User: The target is an HTH LytTR-type domain-containing protein from Staphylococcus.

Target sequence: MKVKVVYDQTLDEDEIILYAHKDANNLSDIINSIQQLSQNILFPGKYNETIYYLKPQDIICFRIENKILNVITAQRQYTMNQRLYEIKAQLNHSFLQISKSEIINVNFIDYLTLNKKWHD

Starting minibinder: DEVEKTIEKILSGEYGLIEIDENGNKYIRLSKLLKKLNYIKGKDSIEFQREVLKEFFSVYDVIYKN

The two are predicted to dock like this:
């Protein structure tokens, strides 16, 4: 089997496009093997004394506020009992650290305004 | 350095990335910014793109998708 890699930087780190002949040998097994290797780490977020296991693709950002690590999603804000540097080591390339206290998910960003931030 | 020079060119309007909303506010779409940066540096530009984005996101406010 011949393999050629073409990079497409508009894809998320967890996304792969396979361009293949429809009758390519072992295509089903190749797809299944790739899906098994790409399991996402879940992040334990606390909300109302309950631990929820959060998928990276649902996380908008990680932010430290008052020495507490917060994880923000579209539904709610959770807390985590971990340090930001520990989280950074487990994040894919869609996450960018933009300050000492904040990591954002670029997949949730539509545009940036050309007005400077009030603080930092 | 190359990152700073690229940011200056973007902000000067040289690459045509700056758009204006209904109220006259200037903004840049992330998808268009990434496409332009990829064109400038080619396919080996991931780290360059990340450095440019870090500088923008540290200074300017971002608007998230719904």
């Amino acid at each position: 089997m011949k393999v050629k890699v073409v990079y497409d930087q508009t894809l998320d780190e967890d996304e792969i496009i396979l361009y293949a002949h429809k009758d390519a040998n072992n295509l089903s097994d190749i797809i299944n093997s790739i899906q098994q290797l790409s399991q996402n780490i879940l992040f334990p977020g606390k909300y109302n004394e309950t631990i929820y296991y959060l998928k990276p693709q649902d996380i908008i950002c990680f932010r430290i506020e008052n020495k507490i690590l917060n994880v923000i999603t579209a539904q709610r804000q959770y807390t985590m009992n971990q340090r930001l540097y520990e989280i950074k080591a487990q994040l894919n390339h869609s996450f960018l650290q933009i300050s000492k206290s904040e990591i954002i998910n670029v997949n949730f960003i539509d545009y940036l305004t050309l007005n400077k931030k009030w603080h930092d | 350095d190359e990152v700073e020079k690229t940011i200056e060119k973007i902000l000067s309007g040289e690459y045509g990335l700056i758009e204006i909303d209904e109220n006259g506010n200037k903004y840049i779409r992330l998808s268009k910014l990434l496409k332009k940066l990829n064109y400038i540096k080619g396919k080996d530009s991931i780290e360059f793109q990340r450095e440019v984005l870090k500088e923008f996101f540290s200074v300017y406010d971002v608007i998230y998708k719904n």

Expert: Every structure and binding outcome here comes from computation, with nothing measured.

User: Is L53M/S58T/D61Q worth synthesizing for tighter binding?

Expert: Likely yes: it is predicted to bind better and becomes the best design so far. On the binder's third helix, Met53 meets target Val106, whereas leucine met Leu96, which binder Lys54 now covers. Thr58 hydrogen-bonds to target Ile98's backbone, which serine hardly reached. Gln61 keeps the backbone bond to target Thr113. The new contacts may help, but no change is isolated.

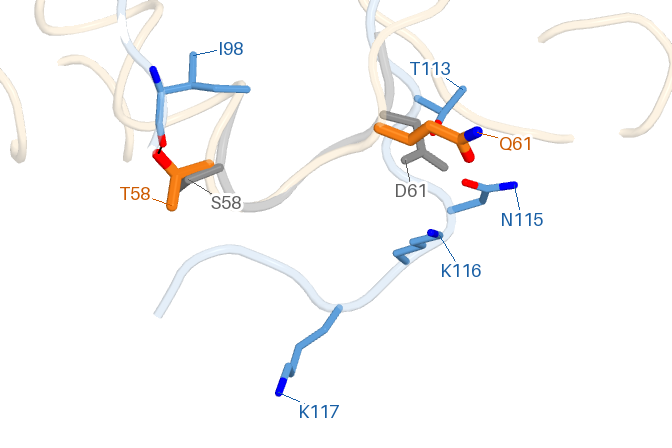
D61Q and S58T near target Ile98, Thr113 and Lys117, with old side chains gray, new ones orange and target residues blue. Throughout, dashed lines are the polar contacts of just the one model drawn; the text follows the consensus of the predictions, so the two can differ.

User: Does E55V/I63S make the binder less effective?

Expert: No, it is predicted to be about equally effective, and is not kept. Binder position 55 has no lasting contact either way. On the second strand, Ser63 trades packing against target Thr113 for a hydrogen bond to Tyr111, while preserving backbone pairing with Asp110 and Tyr111.

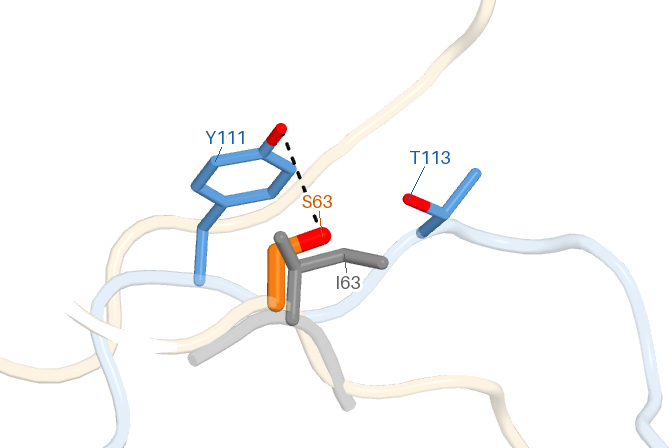
I63S beside target Tyr111 and Thr113.

User: Is L11H/R29K/L30I a downgrade?

Expert: Yes, a predicted downgrade. In the binder's first helix, His11 loses leucine's contact with target Leu114. Lys29 keeps the salt bridge to target Asp110, and Ile30 still touches Ile109. Binder Ile28 and Tyr60 leave target Leu112, although Val62 reaches it. Poorer hydrophobic coverage may be the cost.

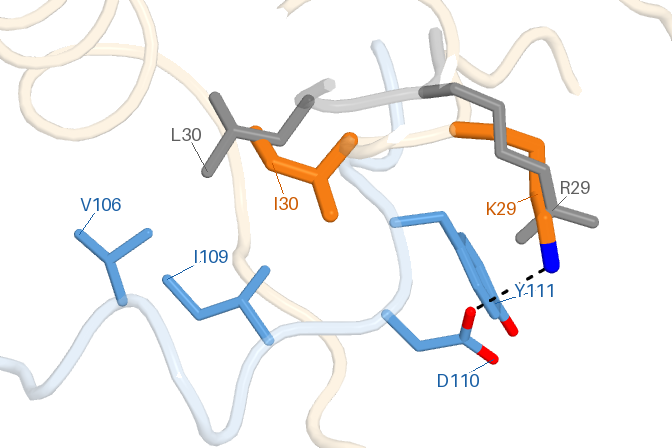
L30I and R29K near target Ile109 and Asp110.

User: Would L30V/Y60I/K65L lose grip on the target?

Expert: Yes, its predicted grip loosens greatly, with no reliable bound arrangement. Previously, binder Leu30 touched target Ile109, Tyr60 lay along Leu112 to Leu114, and Lys65 bonded to the backbone of Asn107 and Phe108. Which replacement matters is unresolved.

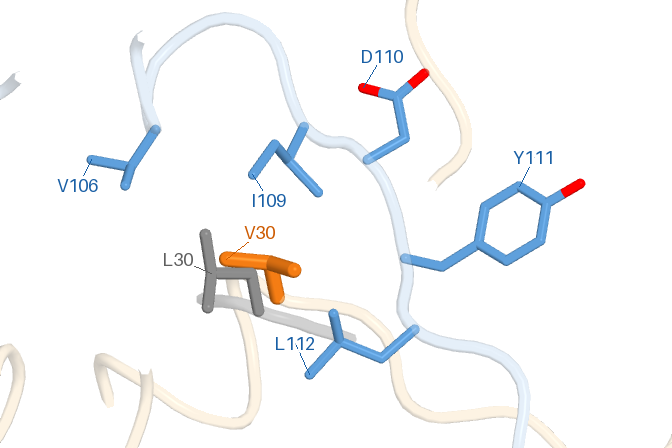
L30V near target Val106, Ile109 and Asp110.

User: Does V62I/I63F make the binder stickier?

Expert: Yes, it is predicted to be stickier and becomes the best design so far. The larger Ile62 reaches target Ile104 as well as Ile109, plausibly filling that hydrophobic patch better. Phe63 keeps isoleucine's partners. Binder Tyr27 gains contact with target Thr113, and Gln61 a backbone bond to Asn115.

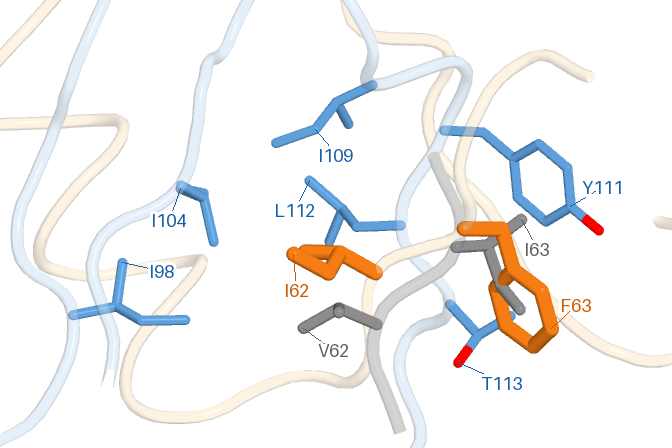
I63F and V62I among target Ile104, Ile109, Tyr111 and Thr113.

User: Is T58I/I62V worth making?

Expert: No, it is predicted to bind worse. Binder Ile58 rests against target Ile98, which threonine only grazes in this comparison. But Val62 loses target Ile104, and the new Thr113 and Asn115 contacts vanish despite Phe63 remaining. That suggests Ile62 contributes, though T58I clouds the comparison.

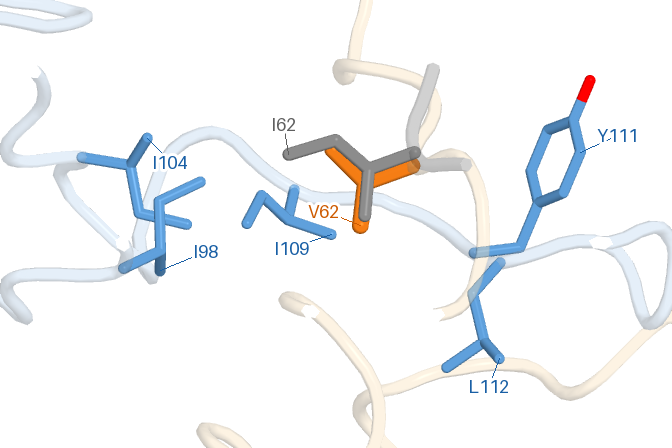
I62V near target Ile104 and Ile109.

User: Does L30H/R50L/I62F render the binder less effective?

Expert: No, predicted binding is about the same, so the best design so far stands. Binder Phe62 additionally reaches target Ile98, Leu112 and Lys117, and His30 bonds to Val106's backbone. Leu50 touches target Leu96 but cannot make arginine's hydrogen bonds to the His93 and Phe95 backbone. Gains and losses may cancel.

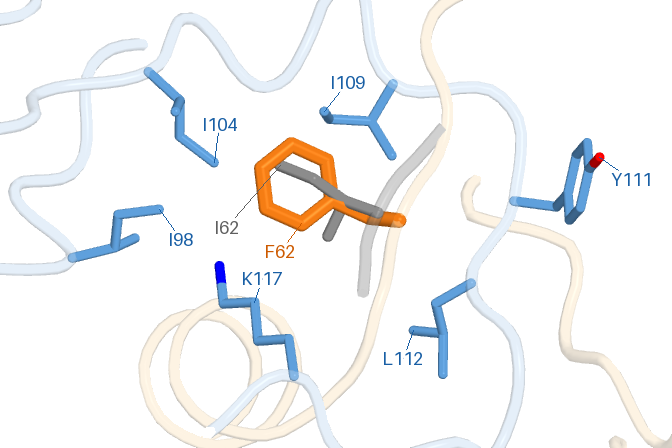
I62F among target Ile98, Ile104, Ile109 and Leu112.

User: Should R29A/I46V/Y60W be considered a downgrade?

Expert: Yes, a large predicted downgrade, with no dependable docking. Binder Ala29 cannot form the salt bridge to target Asp110, and tryptophan may be too bulky where Tyr60 lay along target Leu112 to Lys116. Binder Ile46 had no stable contact. The causes cannot be separated.

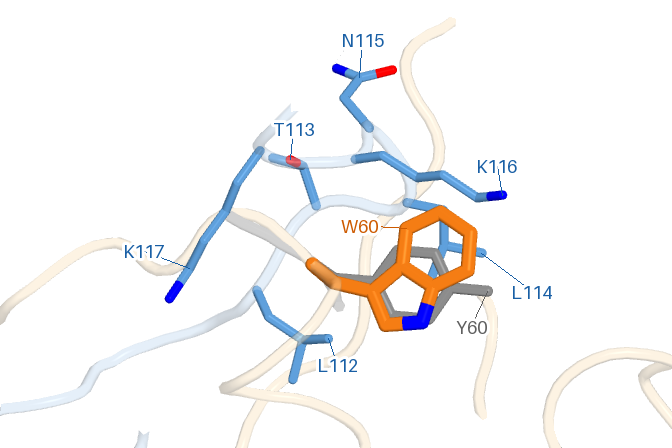
Y60W beside target Leu112, Leu114 and Lys116.

User: Would Y27F/K54L loosen its grip?

Expert: No, the modelled grip stays about the same, and neither change is kept. On the binder's first strand, Phe27 retains target Tyr111 but loses Thr113. Leu54 only brushes target Leu96, where lysine packed, and Gln61's bond to Asn115 disappears. These contacts seem dispensable here.

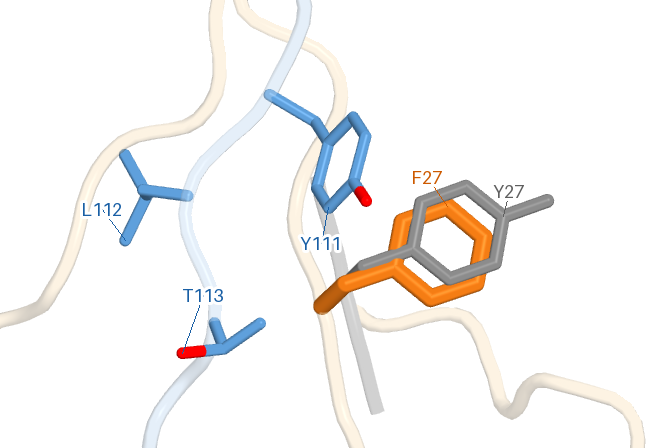
Y27F near target Tyr111 and Thr113.

User: Does F63M/K65D make it stickier?

Expert: No, it is predicted to be far less sticky. Binder Met63 keeps its backbone pairing but loses target Thr113. Near the binder's end, Asp65 gives up lysine's packing and its bond to target Asn107, and puts negative charge beside Asp110. Repulsion is a plausible cause.

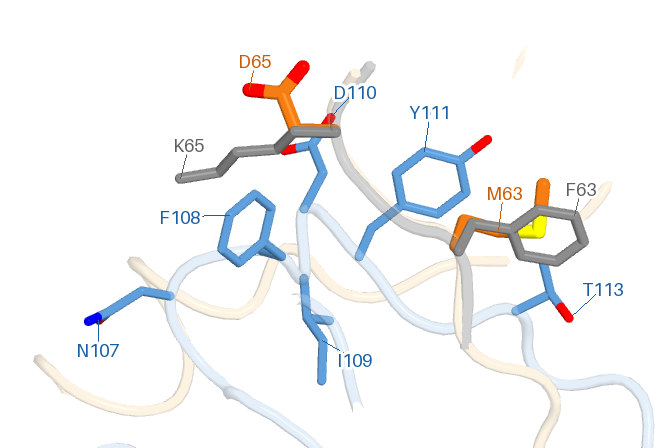
F63M and K65D near target Asn107, Asp110 and Tyr111.

User: Is K43Y/F56Y/F63L worth synthesizing?

Expert: No, predicted binding is much worse. Binder position 43 stays off the interface, and Tyr56 touches target Leu112 as phenylalanine did. Leu63 loses Thr113 and its backbone bonds to target Asp110 and Tyr111, while binder Ile18 and Lys26 lose contacts with Leu114. Disrupted strand pairing may be responsible.

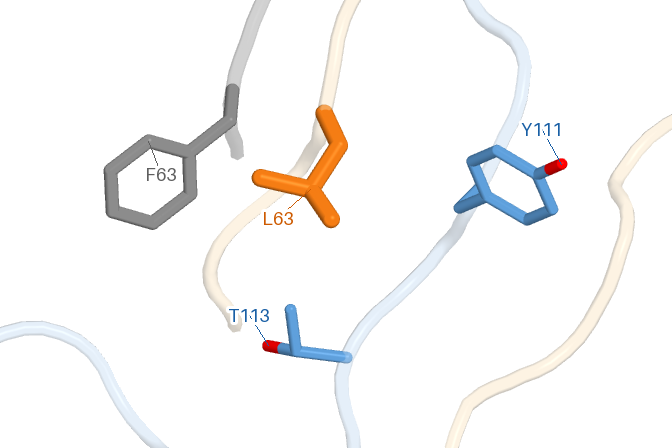
F63L beside target Tyr111 and Thr113.

User: Does L11R/F57M/Y64E make the binder less effective?

Expert: Yes, far less effective in the prediction, which finds no convincing complex. Binder Phe57 had sat among target Leu96, Ile98, Ile104, Ile109 and Leu112. Leu11 touched target Leu114, and Tyr64 met Ile60, Phe108 and Ile109. Losing both rings and introducing charges probably suits these oily surfaces poorly.

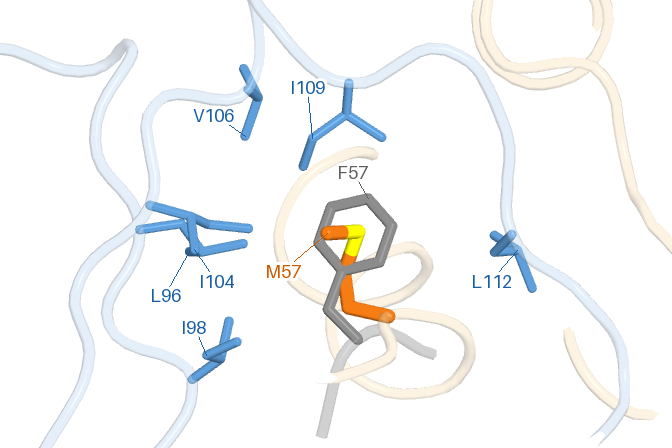
F57M, overlaid on the earlier design's pose, among target Leu96, Ile98, Ile104 and Ile109.

User: Is L30K/F63E a downgrade?

Expert: No, it is predicted to be a lateral move, and is not adopted. Binder Lys30 adds packing and a hydrogen bond at target Val106, while Arg29's salt bridge disappears. Glu63 loses target Thr113 but keeps its backbone pairing, suggesting that position does not require a ring.

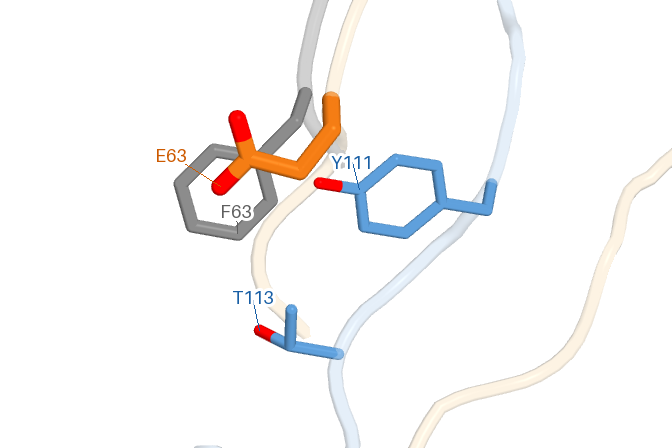
F63E beside target Tyr111 and Thr113.

User: Would M53Q/F56Y lose grip?

Expert: Yes, its predicted grip loosens sharply. Binder Gln53 scarcely reaches target Val106, where methionine packed. Tyr56 adds a hydrogen bond to target Thr113's backbone, but binder Lys26 loses its backbone bond to Leu114, and Ile62 leaves Ile104. Both F56Y candidates lose that Lys26 bond, hinting that the hydroxyl disturbs the fit.

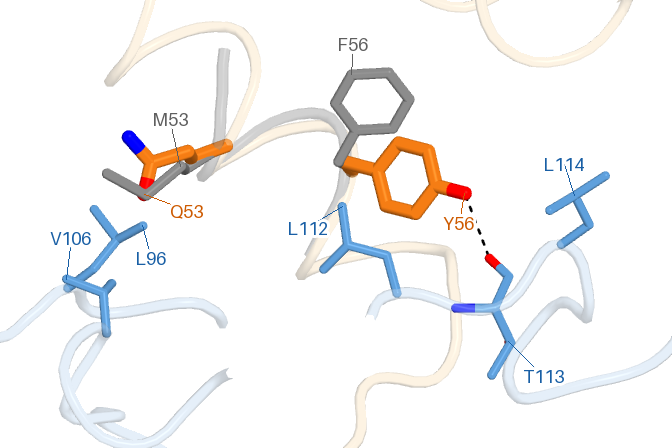
F56Y and M53Q near target Val106, Leu112 and Thr113.

User: Does F57M/Q61N/Y64G make it stickier?

Expert: No, it is predicted to be much less sticky and cannot be placed reliably. The binder again loses the Phe57 and Tyr64 rings, and glycine may destabilize the second strand. Gln61 had bonded to target Thr113 and Asn115 through its backbone, which asparagine could in principle also do.

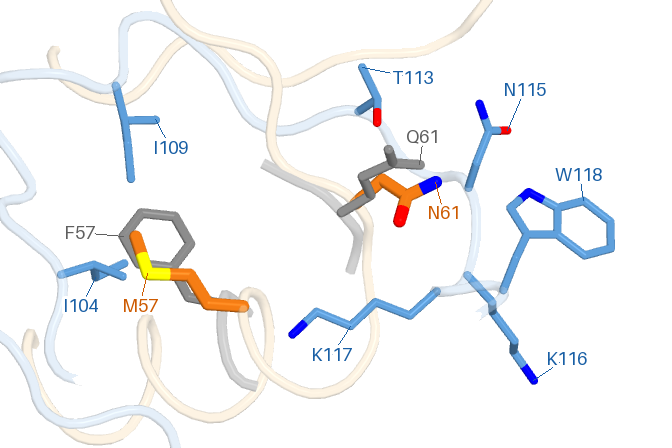
F57M and Q61N near target Ile104, Ile109, Thr113 and Asn115.

User: Is I62K/Y64F/K65E worth making?

Expert: No, it is predicted to bind far worse, with no trustworthy pose. Binder Lys62 would bring charge to target Ile104 and Ile109, and Glu65 would approach the like-charged Asp110. Either seems likelier to hurt than losing binder Tyr64's hydroxyl.

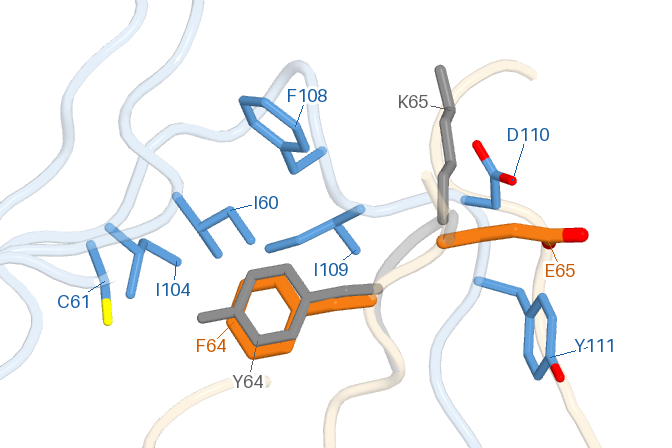
Y64F and K65E near target Ile60, Phe108 and Asp110.

User: Does N23D/Y27P/F56L render the binder less effective?

Expert: No, it is predicted to be more effective and becomes the best design so far. Binder loop position 23 stays off the interface, Pro27 keeps target Tyr111 but loses Thr113, and Leu56 hardly meets Leu112. Binder Gln61 gains packing on target Asn115, while Leu11 and Ile28 leave Leu114. These contacts do not explain the improvement.

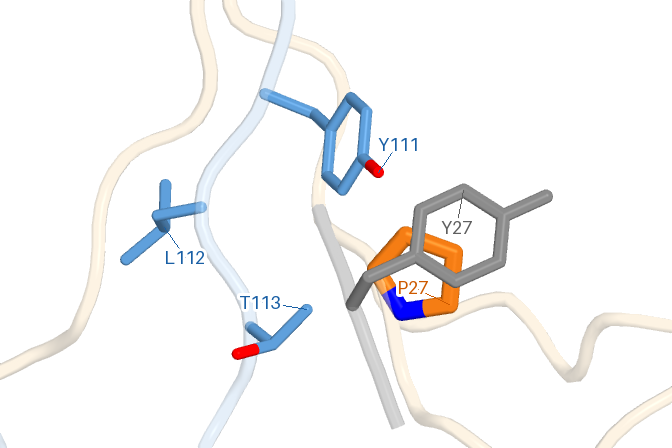
Y27P near target Tyr111 and Thr113.

User: Which design is best overall?

Expert: The one carrying N23D/Y27P/L53M/F56L/S58T/D61Q/V62I/I63F. It has a confidently modelled interface and is predicted to bind far better than the start.

Final sequence: DEVEKTIEKILSGEYGLIEIDEDGNKPIRLSKLLKKLNYIKGKDSIEFQREVMKELFTVYQIFYKN

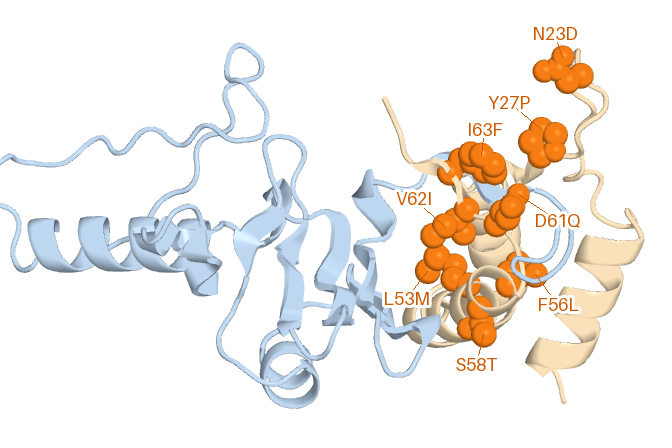
The final complex, with the target pale blue, the binder pale orange and side chains differing from the start as orange spheres.

User: What does this target want from a binder?

Expert: The predictions favor backbone pairing along target Phe108 to Lys117, supplied by binder positions 28, 30, 59, 61, 63 and 65. Positions 30 and 63 accept varied side chains in candidates that preserve this pairing.

They also favor hydrophobic packing: binder Phe57 and Ile62 against target Ile104 and Ile109, Met53 against Val106, Tyr60 along Leu112 to Lys116, and Tyr64 against Ile60 and Phe108. Binder Lys65 suits the neighborhood of target Asp110, while Arg29's salt bridge and Arg50's hydrogen bonds appear replaceable.

They argue against acidic residues at binder position 65, lysine at 62, tyrosine at 56, and removing the rings at 57 and 64 together. Every candidate combines changes, so each preference remains an inference.